Researcher: The target is the DUF4926 domain-containing protein from Mycobacteriaceae: MKAREWDSVVLTVDVPGAFRDNIPKGTTGVVIEAYEQPTEGYAVDVSIPDESSLSGFQYDNVILYPDQFDVVPTDSP

The starting antibody Fv, numbered sequentially along each chain, is: VH: QVQLVQSGAEVKKPGASVKVSCKASGYRFTVYYINWVRQAPGQGLEWMGNIHAGDGETNYNEKFKNRVTMTRDTSTSTVYMELSSLRSEDTAVYYCARFSVGFLNYWGQGTLVTVSS VL: DIVMTQSPDSLAVSLGERATINCKSSQSLLYSGGRINILTWYQQKPGQPPKLLIYWGSIRASGVPDRFSGSGSGTDFTLTISSLQAEDVAVYYCQNFHKGRATFGGGTKVEIK

Predicted structure:
């Protein structure tokens, strides 16, 4: 498995969201579930910058395949 | 183990409000949506809305939009659903459930709210 | 809004026989380039919350017996119980999630004939 539950990730392509039609490349999120069936996949809670919202973010959920994200290391330089 | 434990049954008069709690445990509360679903006696399931537990962002079913308020307290890992201006047709079991892209994988035990007609 | 239509409303099946429940949506439930259908099946017994059976059209949830299967794509979906057991007497619901909203089918009550 490329990632585990609660790993941080960043999208490398645009994908559809559960709440909206498109979540852009570069959006960050947290893995909320990892699947082996029907193929390796990940449910991810994404945070979308939004200056108009009280927190500065809106949220969505996406389904990602291994070629659609990078894992964000916890040991950043 | 993921658990959602709801507050106890309530009896209300028409025009009152009810606030049901749902305490989560066993997972990272702040990165999941919690949905609220109700079921009137002998009837099917009706989605009321959801809340992002980390941020408090809400999405309401238009049917309830002006009577429902969903909130959360991250310090206690608890979500709340408040329904105001109660009527007899609001008599139902109210469920909280954790969302995972497209489905509700963990459900609370349900809270019966009875509104006298 | 998506309309979910379940059929039949009730179904009586002999022990060990096949039960088939249908769910139709007013719009396609395909997601992520057609790889996944956002269609879920729940089982609910009296006095209990719904229990997740099948998600994404065809994936069995953990602990769900092999006799339960989901099939279909797009707008037409089927839950099949290949050999009905006494403990399978329940109401079954389909559900979609689309643009931030969940919609449930009307339910199908399954009984022993």

Modeller: All structures here are computed, and their binding effects are predicted rather than measured.

Researcher: The first step is heavy-chain Asn50Tyr, where the asparagine only grazes target Phe19. Say whether it raises binding.

Modeller: It doesn't; predicted binding falls sharply, so the starting design remains the baseline. Tyrosine rests against target Phe19, but heavy-chain Asn59 loses that contact, and light-chain Lys99 and Gly100 lose their backbone hydrogen bonds to target Ala18. The added bulk probably displaces this target loop.

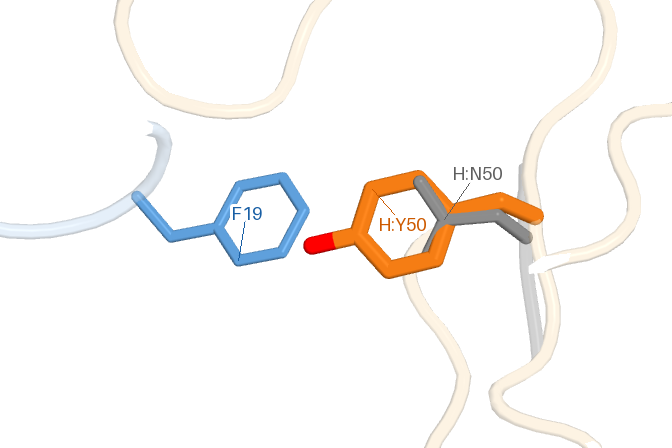
Heavy-chain Asn50Tyr beside target Phe19, with the old side chain gray, the new one orange and the target blue. Here and below, any dashes link polar atoms that lie close in one sampled model; the text goes by what most predictions agree on, which may be fewer bonds.

Researcher: Heavy-chain Tyr33 contacts target Phe19, Tyr59 and Asn61, and both it and heavy-chain Glu57 hydrogen-bond to that Tyr59's backbone. How's binding affected by Tyr33Val with Glu57Thr?

Modeller: Negatively, in the prediction, so both are dropped. Valine retains only target Phe19, and threonine makes no lasting contact. Losing both bonds may explain it, though neither change is isolated.

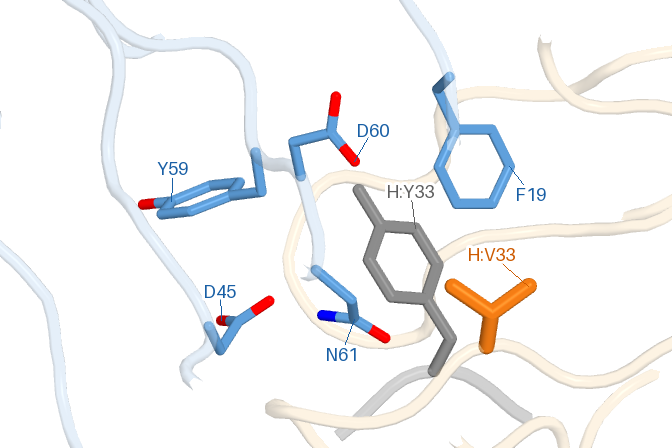
Heavy-chain Tyr33Val near target Phe19, Tyr59 and Asn61.

Researcher: Heavy-chain Phe103 brushes target Glu33 and Tyr35. Does Phe103Leu weaken or strengthen the grip?

Modeller: It weakens the modelled grip, so phenylalanine stays. Leucine has no steady target partner, and contacts shift elsewhere in the heavy chain. The ring may help position neighbouring residues.

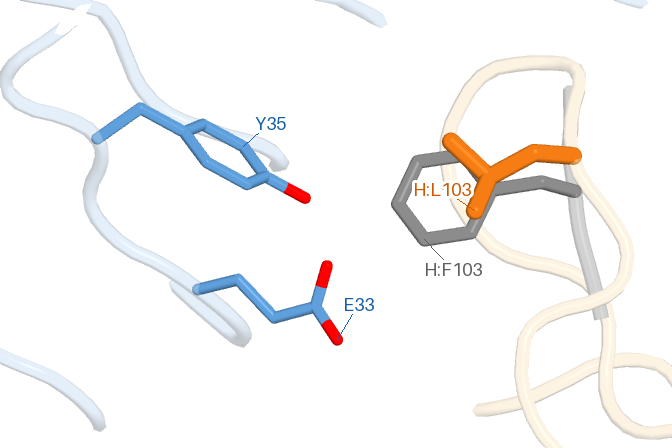
Heavy-chain Phe103Leu beside target Glu33 and Tyr35.

Researcher: Heavy-chain His52 lies against target Asp45 and Tyr59, hydrogen-bonding to the aspartate. Give me a call on His52Gln: keep, cut or indifferent?

Modeller: Cut; predicted binding worsens greatly. Glutamine holds neither partner, and heavy-chain Tyr32 loses two hydrogen bonds. Histidine's rigid ring probably supplies packing and an oriented donor that a flexible amide cannot match.

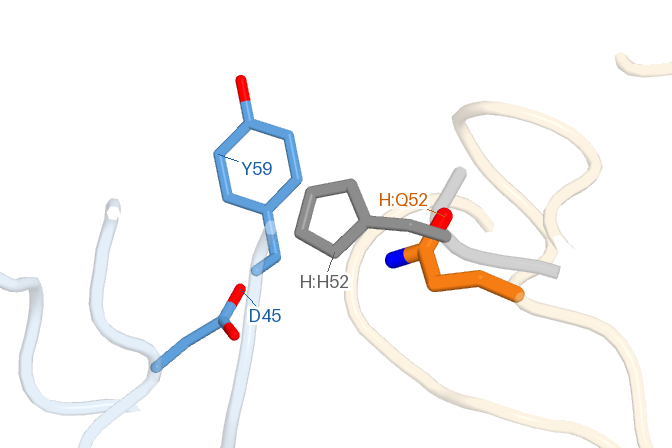
Heavy-chain His52Gln beside target Asp45 and Tyr59.

Researcher: Heavy-chain Tyr27 skims target Trp6, while heavy-chain Tyr33 spans target Phe19, Tyr59 and Asn61. Suppose Tyr27Asn and Tyr33Asn were present. Would this be a poorer binder?

Modeller: Yes, a far poorer one by prediction, and neither is kept. Heavy-chain Asn27 meets target Trp6, but heavy-chain Asn33 hardly reaches target Phe19. Lost packing at 33 is a plausible cause, though the pair's effects aren't separated.

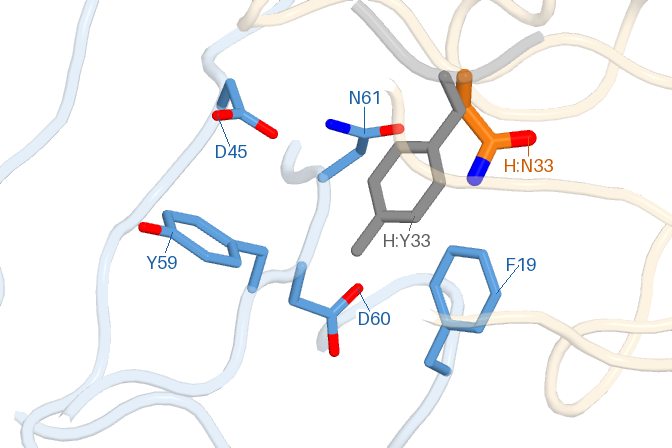
Heavy-chain Tyr33Asn near target Phe19, Tyr59 and Asn61.

Researcher: Light-chain Tyr31 touches target Pro16 and Ile63 and hydrogen-bonds to their backbones. Say whether Tyr31Phe raises binding.

Modeller: It does in the prediction, and joins the baseline. Phenylalanine gives up those bonds but covers target Pro16, Gly17, Ala18 and Ile63. This largely nonpolar patch seems to prefer a ring with no hydroxyl to bury.

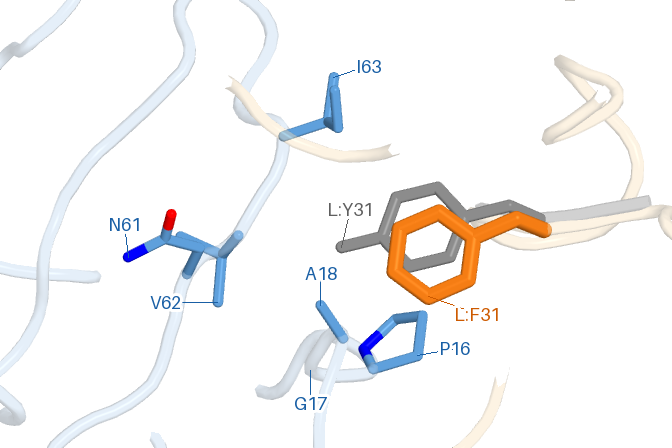
Light-chain Tyr31Phe among target Pro16, Gly17, Ala18 and Ile63.

Researcher: Now that light-chain ring changes again, Phe31Trp, together with heavy-chain Asn50Tyr at the edge of target Phe19. How's binding affected?

Modeller: Very negatively, as computed, so the baseline stands. Tryptophan covers the same patch, and tyrosine meets target Phe19. Asn50Tyr is already damaging alone, so it could explain the drop, leaving tryptophan's effect unknown.

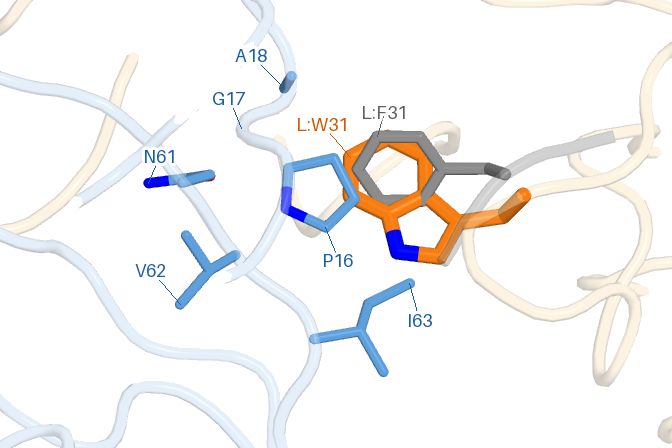
Light-chain Phe31Trp among target Pro16, Gly17, Ala18 and Ile63.

Researcher: Light-chain Gly100 shares a backbone hydrogen bond with target Ala18. Does Gly100Glu weaken or strengthen the grip?

Modeller: It greatly weakens the predicted grip and is discarded. Glutamate reaches target Phe19, but the bonds to target Ala18 from this position and light-chain Lys99 both disappear. Glycine's small size and flexibility probably let the backbones meet.

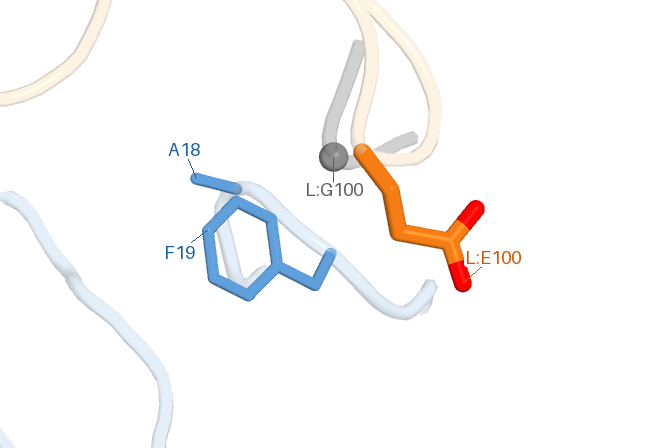
Light-chain Gly100Glu beside target Ala18 and Phe19.

Researcher: Heavy-chain Glu57 hydrogen-bonds to the backbone of target Tyr59. Your call on Glu57Tyr: keep, cut or indifferent?

Modeller: Cut; expected binding worsens. Tyrosine leans on target Gln58, which apparently doesn't repay the lost bond.

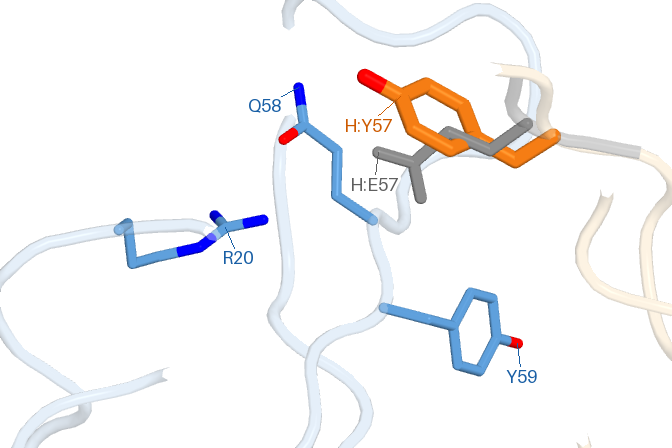
Heavy-chain Glu57Tyr near target Arg20, Gln58 and Tyr59.

Researcher: Suppose heavy-chain Tyr27Lys replaced the ring that skims target Trp6. Would the binder be poorer?

Modeller: No, it's predicted to be about as good, and tyrosine stays. Lysine lies along target Trp6, but the closer contact brings no evident benefit.

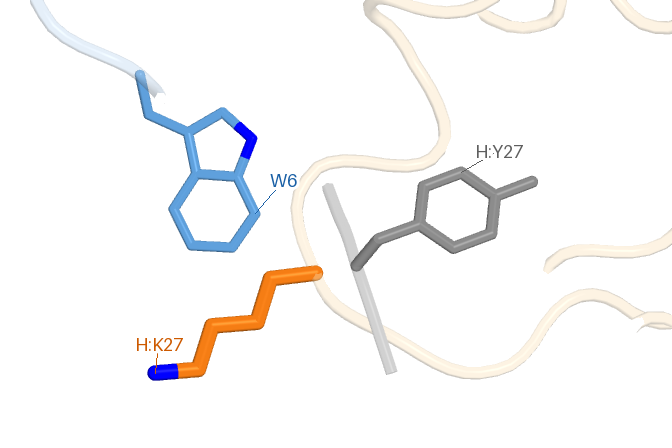
Heavy-chain Tyr27Lys beside target Trp6.

Researcher: In this baseline, heavy-chain Tyr33 touches target Phe19 and Asn61 and bonds to target Tyr59's backbone. Say whether Tyr33Met raises binding.

Modeller: It doesn't; computed binding drops steeply, and the change is discarded. Methionine keeps only target Phe19, suggesting that a hydrophobic chain cannot stand in for a broad ring here.

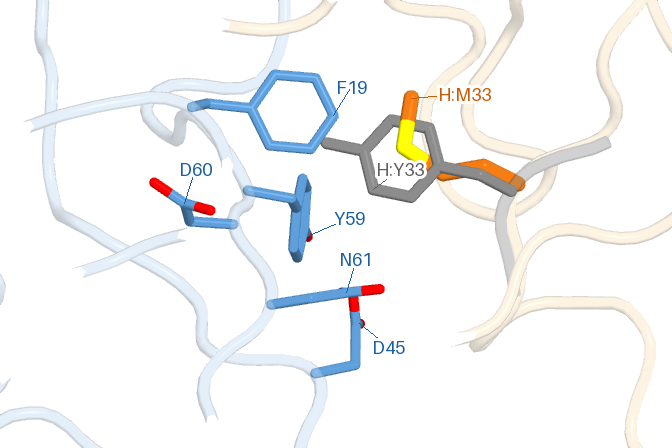
Heavy-chain Tyr33Met near target Phe19, Tyr59 and Asn61.

Researcher: Starting from the same tyrosine and contacts, how's binding affected by heavy-chain Tyr33Trp?

Modeller: Positively, by prediction, making this the new baseline. Tryptophan contacts target Phe19 and Tyr59, though the backbone bond is gone. Heavy-chain Phe99 also gains target Phe19, and heavy-chain Glu57 gains target Gln58. The wide indole probably bridges the two target rings, which valine, asparagine and methionine fail to do.

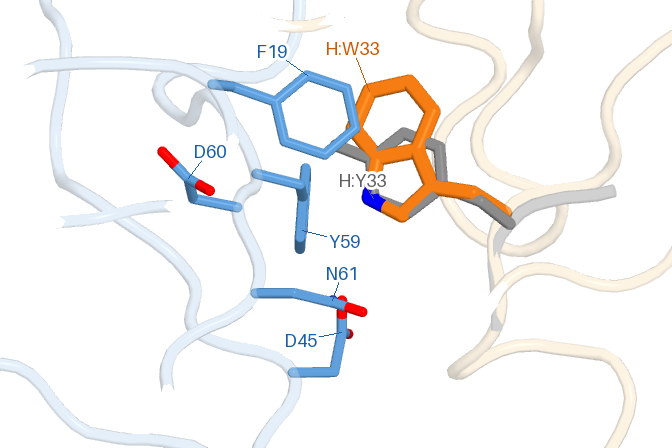
Heavy-chain Tyr33Trp near target Phe19, Tyr59 and Asn61.

Researcher: Light-chain Ile59 sits against target Pro38. Does Ile59Leu weaken or strengthen the grip?

Modeller: Neither; the modelled grip is essentially unchanged, so isoleucine remains. Leucine touches target Gln37 and Pro38, presumably offering a similar nonpolar surface.

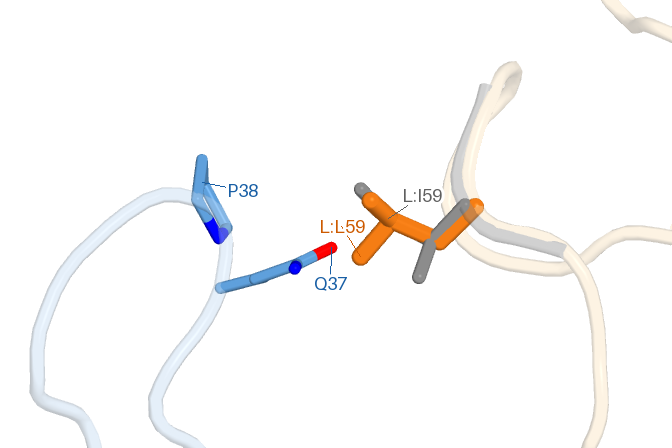
Light-chain Ile59Leu beside target Gln37 and Pro38.

Researcher: Heavy-chain Asp55 hydrogen-bonds to target Ser55 and rests on target Tyr59. Is Asp55Asn a keep, a cut or indifferent?

Modeller: Indifferent; predicted binding is flat, and aspartate stays. Asparagine still touches target Tyr59 but bonds to the backbone of target Phe57 instead. One bond seems to substitute for the other, with no need for the charge.

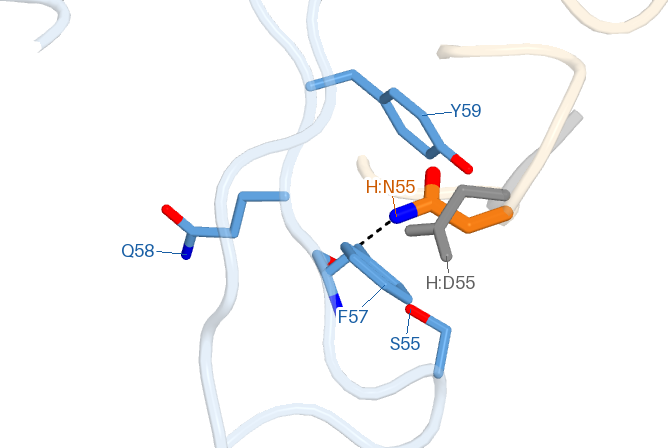
Heavy-chain Asp55Asn near target Ser55, Phe57 and Tyr59.

Researcher: Heavy-chain Ser100 hydrogen-bonds to target Glu33 and Tyr35, which heavy-chain Phe103 only brushes. Suppose this step made both Ser100Val and Phe103Tyr. Would the binder be poorer?

Modeller: No, it's predicted to be better, and both enter the baseline. Valine trades serine's bonds for packing against target Ile32, while the new tyrosine bonds to target Tyr35. Heavy-chain Tyr32 also gains bonds to target Glu5 and Trp6. The pair may add nonpolar contact while keeping a polar partner satisfied, but neither change can take the credit alone.

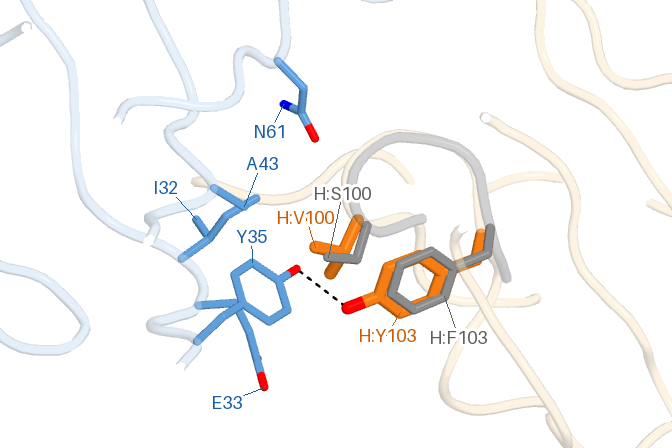
Heavy-chain Ser100Val and Phe103Tyr near target Ile32, Glu33 and Tyr35.

Researcher: Light-chain Arg35 contacts target Tyr65. Light-chain Lys99 forms a salt bridge with target Asp21 and a backbone bond with target Ala18. Say whether Arg35His with Lys99Ser raises binding.

Modeller: It doesn't; computed binding is flat, so neither carries forward. Histidine scarcely reaches target Tyr65, and serine keeps only the backbone bond. Light-chain Gly100 loses its own bond, but new light-chain packing against target Pro16 and Ile63 may offset the losses.

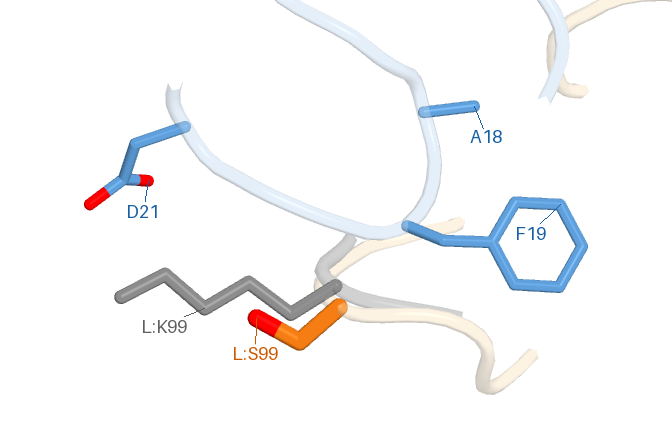
Light-chain Lys99Ser near target Ala18, Phe19 and Asp21.

Researcher: Light-chain Ile59 now rests against target Gln37. How's binding affected by Ile59Val?

Modeller: It isn't, really, in the prediction, so the baseline holds. Valine only grazes target Gln37 and Pro38, suggesting this contact contributes little.

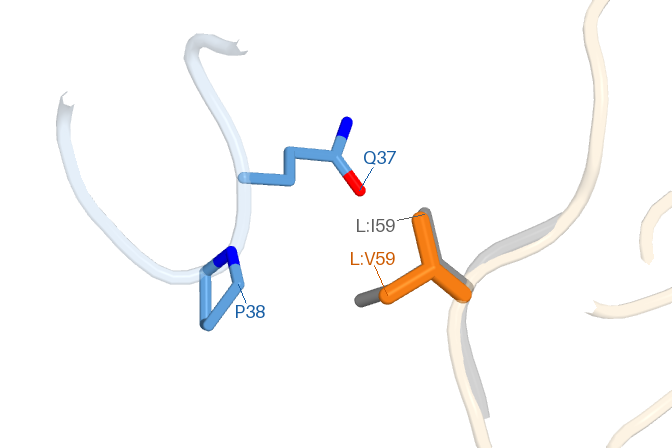
Light-chain Ile59Val beside target Gln37 and Pro38.

Researcher: Heavy-chain Phe99 touches target Phe19 and Asn61. Does Phe99Tyr weaken or strengthen the grip?

Modeller: Neither; the expected grip is about the same, and phenylalanine stays. Tyrosine keeps both contacts, and its hydroxyl apparently adds nothing.

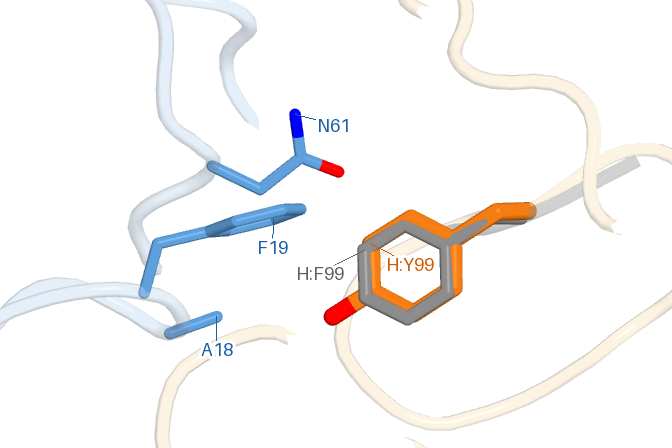
Heavy-chain Phe99Tyr near target Ala18, Phe19 and Asn61.

Researcher: Which design is best overall?

Modeller: The one carrying light-chain Tyr31Phe and heavy-chain Tyr33Trp, Ser100Val and Phe103Tyr. It is predicted to bind far better than the start, with a confidently modelled interface.

Its sequence is: VH: QVQLVQSGAEVKKPGASVKVSCKASGYRFTVYWINWVRQAPGQGLEWMGNIHAGDGETNYNEKFKNRVTMTRDTSTSTVYMELSSLRSEDTAVYYCARFVVGYLNYWGQGTLVTVSS VL: DIVMTQSPDSLAVSLGERATINCKSSQSLLFSGGRINILTWYQQKPGQPPKLLIYWGSIRASGVPDRFSGSGSGTDFTLTISSLQAEDVAVYYCQNFHKGRATFGGGTKVEIK

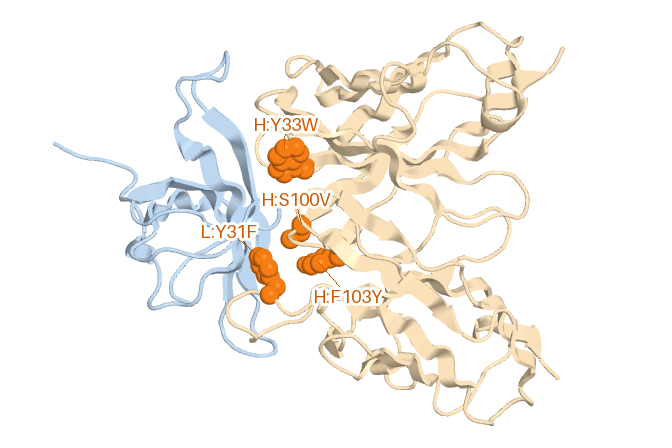
The whole final complex, with the target pale blue, the binder pale orange and side chains that differ from the start as orange spheres.

Researcher: What does this target want from a binder?

Modeller: The predictions favor well-placed rings: tryptophan at heavy-chain 33 spanning target Phe19 and Tyr59, phenylalanine at light-chain 31 over target Pro16 to Ala18, and histidine at heavy-chain 52 bonding to target Asp45. They also favor heavy-chain Val100 and Tyr103 as a pair, facing target Ile32 and Tyr35, and retaining the bonds that heavy-chain Glu57 and light-chain Gly100 make to the target backbone.

They disfavor crowding the target's Ala18 and Phe19 with tyrosine at heavy-chain 50 or glutamate at light-chain 100, and removing the rings at heavy-chain 33, 52 or 103. Heavy-chain 27, 55 and 99 and light-chain 59 tolerate the single changes tried, without a predicted gain.